# Shaping an antibody against a plasmid stabilization protein

An arginine projects from a helix of the target, offering both a long stem to pack against and a charged tip to pair with. The target is a plasmid stabilization system protein from Alphaproteobacteria, and the binder is an antibody Fv. Nothing here is measured experimentally: structures and outcomes alike are computational predictions.

Target sequence: MRRAKVVYRPEALGDLRQIYLDIADMSKSNVTANRFVKRIMARCRKIGDAPNGGRPRDDLSPGLRIVPFEHSAVIAYHVTEAVEIVNIFYGGRNYEALFRVGDDQ

Starting design: VH: QVQLVQSGAEVKKPGASVKVSCKASGYTFTSYPINWMRQAPGQGLEWMGWILPGTGNAKYADKFQGRVTFTLDTSISTAYMELSRLRSDDTAVYYCARLYPGGDDVEEYWGQGTLVTVSS VL: DVVMTQSPLSLPVTLGQPASISCRSSQSIDDDDDLNFLHWYLQKPGQSPQLLIYKISDRASGVPDRFSGSGSGTDFTLKISRVEAEDVGVYYCMQLSLLNFTFGQGTKLEIK

Co-folded model of the target and the binder:
Amino acid sequence: MRRAKVVYRPEALGDLRQIYLDIADMSKSNVTANRFVKRIMARCRKIGDAPNGGRPRDDLSPGLRIVPFEHSAVIAYHVTEAVEIVNIFYGGRNYEALFRVGDDQ
Amino acid sequence: QVQLVQSGAEVKKPGASVKVSCKASGYTFTSYPINWMRQAPGQGLEWMGWILPGTGNAKYADKFQGRVTFTLDTSISTAYMELSRLRSDDTAVYYCARLYPGGDDVEEYWGQGTLVTVSS
Amino acid sequence: DVVMTQSPLSLPVTLGQPASISCRSSQSIDDDDDLNFLHWYLQKPGQSPQLLIYKISDRASGVPDRFSGSGSGTDFTLKISRVEAEDVGVYYCMQLSLLNFTFGQGTKLEIK
């Protein structure tokens, strides 16, 4: 039906840069790293097709939703007038702790 | 109000090292990369690389790989660029910048520049 | 690495006349690729560079509408419809990706 615009927070762009560095180091291939990051961003664009499709995580942050990616990453986002990509977590990090620190404030 | 304030001019001899500081204020330091550029007298801008203040990880332009190191002190929101084994052709103005990252916030902020002169 | 090539490198212009600066990239800048952008910068004498045009054609805050950017693929153009004295300086195109940043050589605009 209607596609929501997808935008990235600066933190999410930083996450993509870090994922690039990690994949390039592990694979010894900038091409492999670039392709992986592009696939993540393609998945992020598809969230705009069904913004409410991700799993709600209001327990971590009000309005937060998550989508897994290829068993290796988690895309965290909010839905406002747009899909706002908050963070992209790679490598099985305990990302939930980051949201609990923010809640204490 | 976002500002990037760099350390003062330096005069160095060939073979030495230089460390330029870039103190950030007015924004969440860990949310944006810090880019480093330089400009030799009468020449164009040259990108040297970036550092991610959230992790301390950096990417260097191929030309500078092995001679440049980016570091941080997040407790004072400051980035550093250290260039080693200086040559006379490293004489340049060095800039730090928070460049446009994509998205809706299009603001860019450049430091004032730091002249590094390498002469015997 | 992406190579950015500007033309001309020196651009003397009569005050009030139009000016045009060309920039060619060694790789296509794809409209669907959120990882690649084309920007224009102006460095006025004695100043740090400042963002002039971002994403090919969008003017940065405070940039007069006599500046316009256009292009696609590998070929990009910055136009000044009527050059004023304050427009003197060096103009750079710049390609920005998630990985790398690359400046063109610069175009020095002078009033003749």

HC and LC mark the antibody's heavy and light chains, and residues with neither prefix belong to the target. Numbering is sequential along each chain.

At the start, that arginine, Arg17, lies against HC Pro33, HC Trp50, HC Leu52 and LC Leu98. Nearby, HC Ser31 hydrogen-bonds to Glu11, as HC Thr55 and HC Asn57 do to Gln18.

## HC Pro101 to Glu

What happens when HC Pro101, in CDR-H3, becomes Glu? The design ranks about the same, so Pro stays. Proline only grazes Leu13, whereas glutamate forms a salt bridge with Arg17. The cost of pulling charges away from water may offset the new pairing.

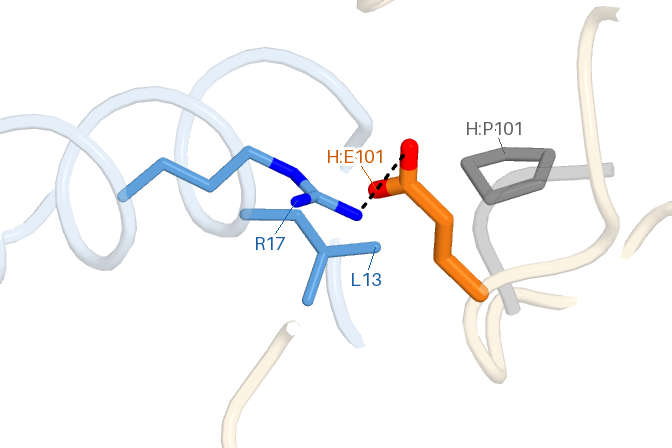
HC Pro101 to Glu, with the old side chain gray, the new one orange, and target Leu13 and Arg17 blue. In every panel, a dashed line is a polar contact in that particular model; a bond that most other predictions lack is treated as absent in the text.

## HC Pro33 to Tyr

How does changing HC Pro33 to Tyr in CDR-H1 fare? It ranks lower and is set aside. Proline rests against Arg17, but the tyrosine variant cannot be placed reliably on the target. A large ring may not fit among the residues already surrounding the arginine.

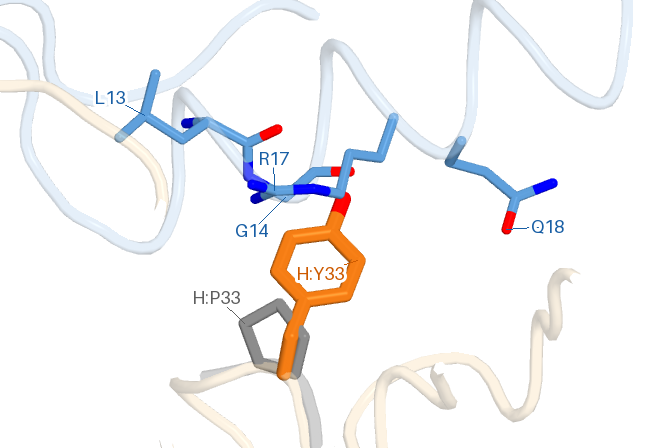
HC Pro33 to Tyr, overlaid on the earlier pose beside target Leu13, Gly14, Arg17 and Gln18.

## HC Pro101 to Phe

What about changing HC Pro101 to Phe? This variant ranks far lower and is dropped. Proline's light touch on Leu13 gives way to an uncertain binding arrangement, leaving no contacts to explain the fall.

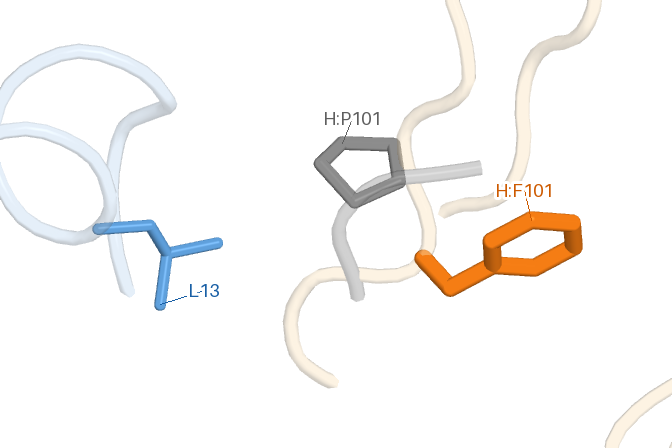
HC Pro101 to Phe, overlaid on the earlier pose beside target Leu13.

## HC Gly102 to Met

One step along CDR-H3, what does HC Gly102 to Met do? The ranking hardly moves, and Gly remains. Methionine lies against Leu13, which glycine scarcely reaches, and HC Lys59 picks up contact with Tyr20. Added contact does not always improve predicted binding.

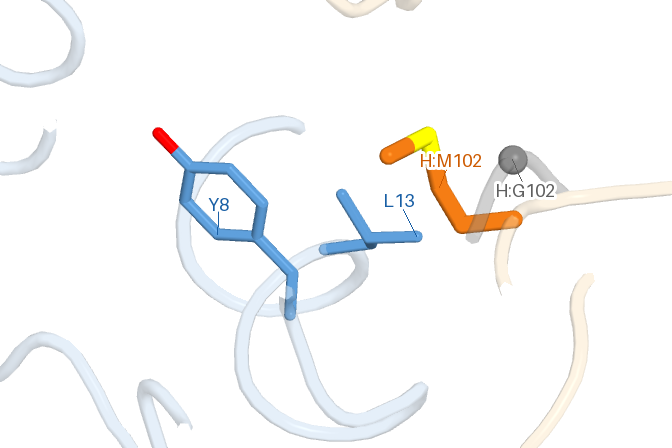
HC Gly102 to Met, with target Tyr8 and Leu13.

## HC Tyr32 to Phe

How does CDR-H1 respond to HC Tyr32 to Phe? The design ranks lower, so Tyr is kept. Tyrosine sits against Pro10, while the variant has no dependable placement. Only a hydroxyl separates the two, which suggests that it matters, though the contacts do not show how.

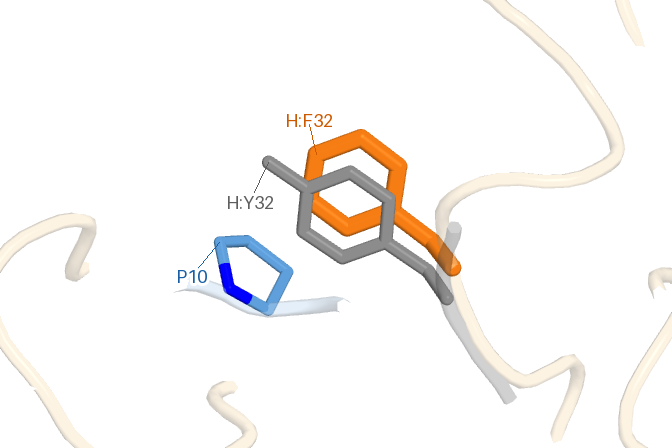
HC Tyr32 to Phe, overlaid on the earlier pose beside target Pro10.

## HC Ala58 to Phe

Over in CDR-H2, where does HC Ala58 to Phe land? It ranks far lower, and Ala stays. Alanine just brushes Leu21, and with phenylalanine the complex becomes uncertain. The bulk may disturb the antibody's own loop.

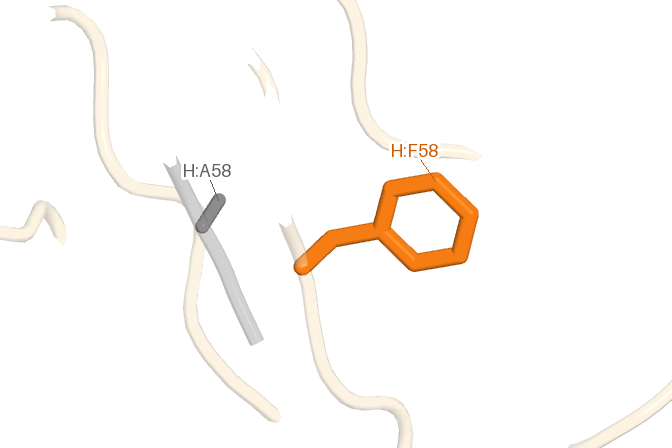
HC Ala58 to Phe, with no target residue near enough to draw.

## HC Leu52 to His

What follows from HC Leu52 to His in the same loop? The substitution ranks far lower and is discarded. Leucine nestles against Arg17 and Gln18, whereas the histidine variant yields no trustworthy arrangement. A polar, rigid ring probably suits the stems of those side chains less well.

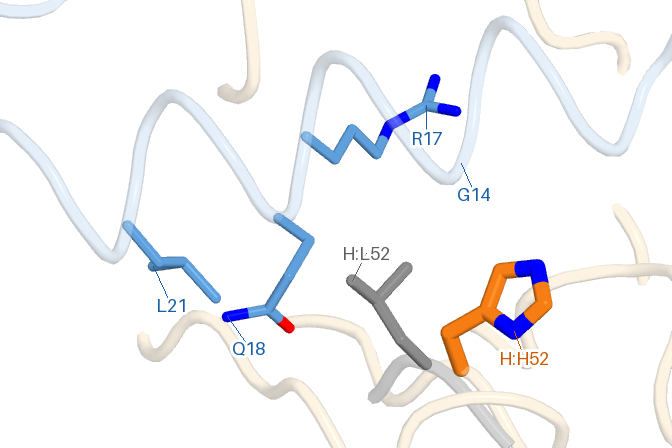
HC Leu52 to His, overlaid on the earlier pose beside target Gly14, Arg17, Gln18 and Leu21.

## HC Asp104 to Leu

Back in CDR-H3, how does HC Asp104 to Leu compare? It ranks higher and becomes the best design so far. Aspartate only skims Lys5 and Val7, while leucine settles against Val7 on a target strand. A hydrophobic partner likely suits that valine, and removing a negative charge near Glu81 and Glu84 may also help.

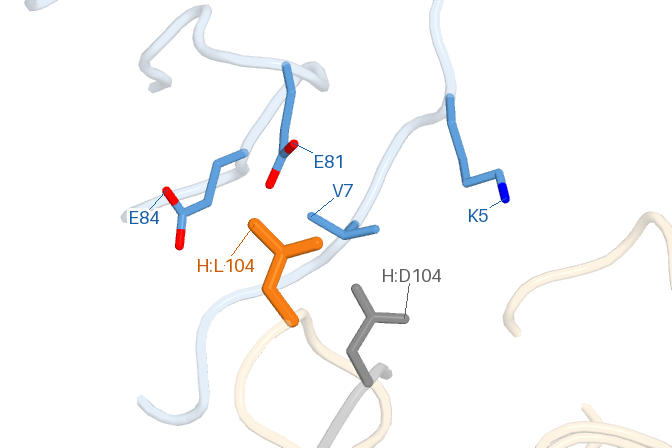
HC Asp104 to Leu, with target Lys5, Val7, Glu81 and Glu84.

## HC Thr55 to Ser

What does HC Thr55 to Ser do in CDR-H2? It ranks about level with the best design so far, so Thr remains. Serine keeps the hydrogen bond to Gln18 but loses threonine's packing there, while HC Pro101 gains contact with Leu13. The shared hydroxyl seems to matter more than the methyl group.

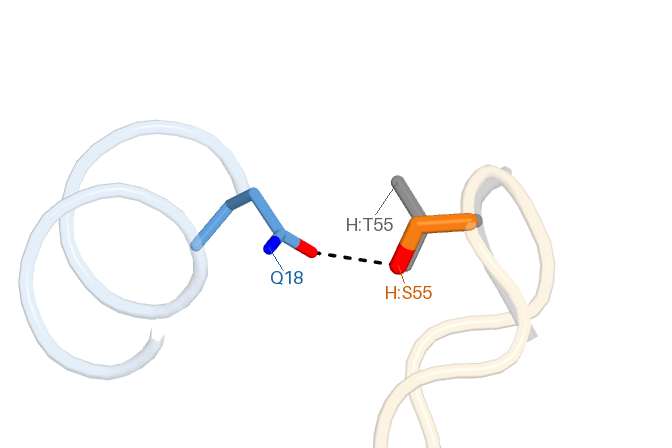
HC Thr55 to Ser, with target Gln18.

## HC Leu104 to Phe

And if HC Leu104 changes to Phe? The ranking is essentially unchanged, and Leu is retained. Phenylalanine covers Val7 as leucine does and also reaches Ala82, suggesting that either hydrophobic shape serves here.

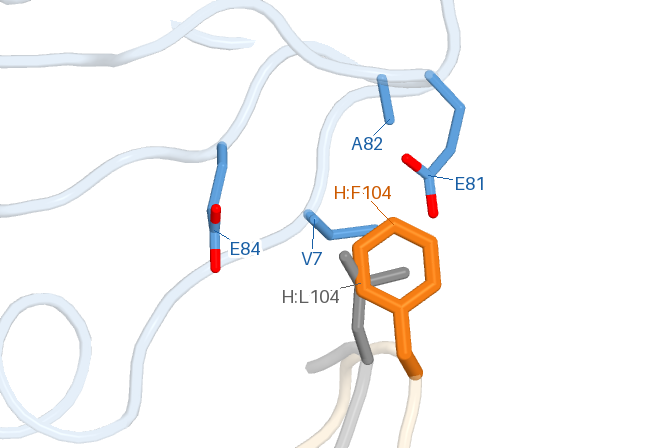
HC Leu104 to Phe, with target Val7, Glu81, Ala82 and Glu84.

## HC Pro33 to Ser

Returning to CDR-H1, what comes of HC Pro33 to Ser? The design ranks far higher, and Ser is carried forward. By this round proline makes only glancing contact with Arg17, whereas serine hydrogen-bonds to it. A small polar group plausibly fits where tyrosine's ring does not.

Elsewhere, HC Leu104 gains contact with Glu81 and LC Leu98 with Leu13. LC Lys55 also comes close to target Lys5, a potentially repulsive pairing.

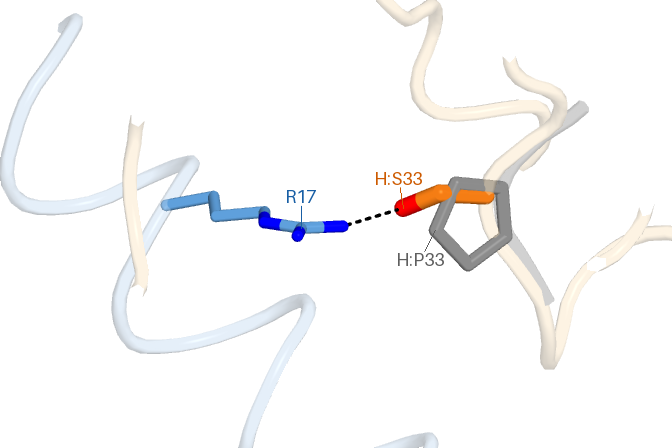
HC Pro33 to Ser, with target Arg17.

## HC Ser33 to Tyr, HC Leu52 to Phe and LC Lys55 to His

What results from combining HC Ser33 to Tyr, HC Leu52 to Phe and, in CDR-L2, LC Lys55 to His? The trio ranks far lower, and none is kept. Beforehand, the serine bonds to Arg17, the leucine lies along Arg17 and Gln18, and the lysine sits near Lys5. Afterward, the antibody's position is unclear. The new heavy-chain rings may crowd Arg17 and outweigh any relief of repulsion, but no single substitution can be blamed.

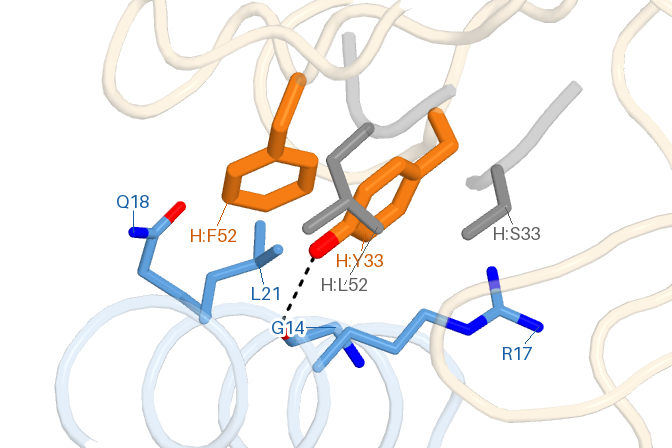
HC Ser33 to Tyr and HC Leu52 to Phe, with target Gly14, Arg17, Gln18 and Leu21.

## HC Pro101 to Glu

How does HC Pro101 to Glu fare in the present design? It ranks higher and is adopted. Where proline grazes Leu13, glutamate now packs against it as well as forming a salt bridge with Arg17. This comes despite LC Asp33 losing a salt bridge to Arg45 and LC Leu98 losing contact with Leu13.

The same substitution makes little difference in the first round. The design now carries HC Ser33 and HC Leu104, which may position the arginine or the loop to make better use of it.

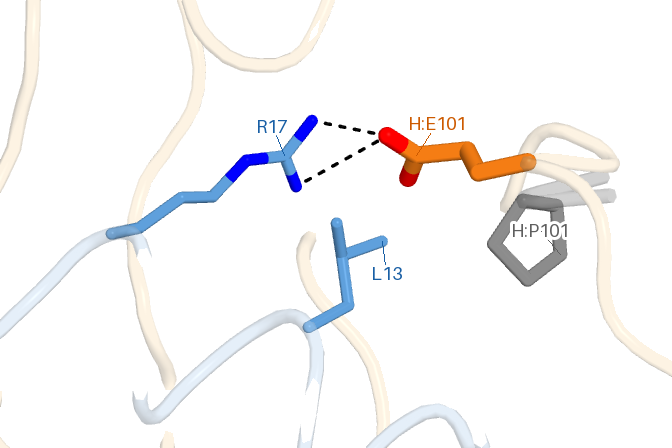
HC Pro101 to Glu, with target Leu13 and Arg17.

## HC Ser31 to Asn, HC Glu101 to Phe and LC Ser97 to Trp

What happens with HC Ser31 to Asn in CDR-H1, HC Glu101 to Phe, and LC Ser97 to Trp in CDR-L3? Together they rank far lower and are abandoned. Asparagine gives up serine's hydrogen bond to Glu11 and merely brushes Arg9 and Pro10. Phenylalanine keeps contact with Leu13 and adds Arg9 and Pro10, but forfeits the salt bridge to Arg17. Tryptophan, like the serine before it, hardly meets Arg17, and it also skims target Asn34.

The whole antibody shifts. HC Tyr32 leaves Pro10, and HC Ser33 and HC Trp50 lose their hold on Arg17. Instead, HC Leu52 meets Pro10, LC Leu99 meets Leu13 and LC Asn100 meets Arg17. The new packing apparently cannot replace what is lost, though each substitution's share is unknown.

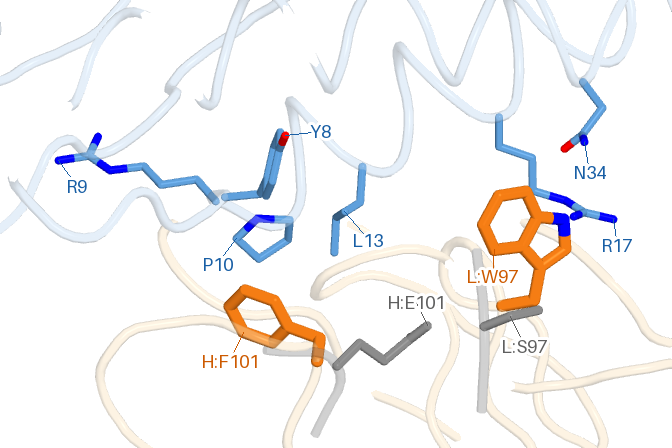
HC Glu101 to Phe and LC Ser97 to Trp, with target Tyr8, Arg9, Pro10, Leu13, Arg17 and Asn34.

## HC Gly54 to Lys, HC Asn57 to Gly and LC Leu35 to Ile

What happens with HC Gly54 to Lys and HC Asn57 to Gly in CDR-H2, plus LC Leu35 to Ile in CDR-L1? The combination ranks higher, and all three are kept. Lysine forms a salt bridge with Asp15, where glycine has no lasting contact. The new glycine surrenders asparagine's hydrogen bond and packing with Gln18, only grazing it and Leu21. Isoleucine retains leucine's contact with Tyr8 and trades Leu13 for Met41.

Meanwhile, the salt bridge to Arg45 passes from LC Asp34 to LC Asp33, and LC Asp34 comes to rest against Val7. The pairing with Asp15 is a plausible contributor, but this round does not isolate it.

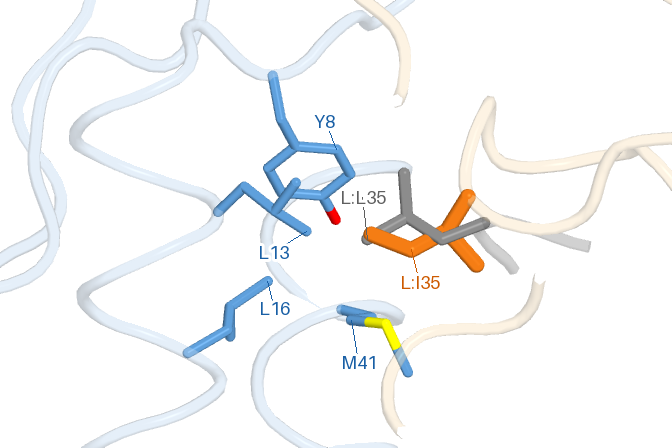
LC Leu35 to Ile, with target Tyr8, Leu13, Leu16 and Met41.

## What this target wants

The best design overall ranks far higher than the start, with a confidently predicted interface. It carries HC Pro33 to Ser, HC Gly54 to Lys, HC Asn57 to Gly, HC Pro101 to Glu, HC Asp104 to Leu and LC Leu35 to Ile.

Its sequence: VH: QVQLVQSGAEVKKPGASVKVSCKASGYTFTSYSINWMRQAPGQGLEWMGWILPKTGGAKYADKFQGRVTFTLDTSISTAYMELSRLRSDDTAVYYCARLYEGGLDVEEYWGQGTLVTVSS VL: DVVMTQSPLSLPVTLGQPASISCRSSQSIDDDDDINFLHWYLQKPGQSPQLLIYKISDRASGVPDRFSGSGSGTDFTLKISRVEAEDVGVYYCMQLSLLNFTFGQGTKLEIK

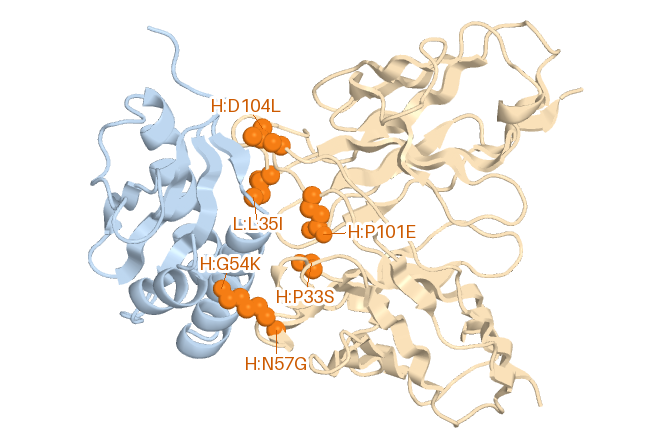
The whole final complex, with the target pale blue, the binder pale orange and side chains that differ from the start as orange spheres.

The predictions favor a binder that serves both parts of Arg17. Small, polar HC Ser33 and acidic HC Glu101 supply a hydrogen bond and a salt bridge, while HC Trp50, HC Leu52 and LC Leu98 provide hydrophobic packing. The glutamate's benefit appears only in the design that already has HC Ser33 and HC Leu104.

Along the same helix, the favored design offers hydroxyls from HC Ser31 to Glu11 and from HC Thr55 to Gln18, with Ser an equal alternative at the latter. HC Tyr32 covers Pro10, and LC Leu99 meets Tyr20. On the strand, Val7 is best matched by Leu or Phe at HC position 104. HC Lys54, HC Gly57 and LC Ile35 are supported only as a set.

The predictions disfavor Tyr at HC position 33, His at HC position 52, and Phe at HC positions 32, 58 and 101. Around the arginine, they reward well-placed polar partners over additional rings.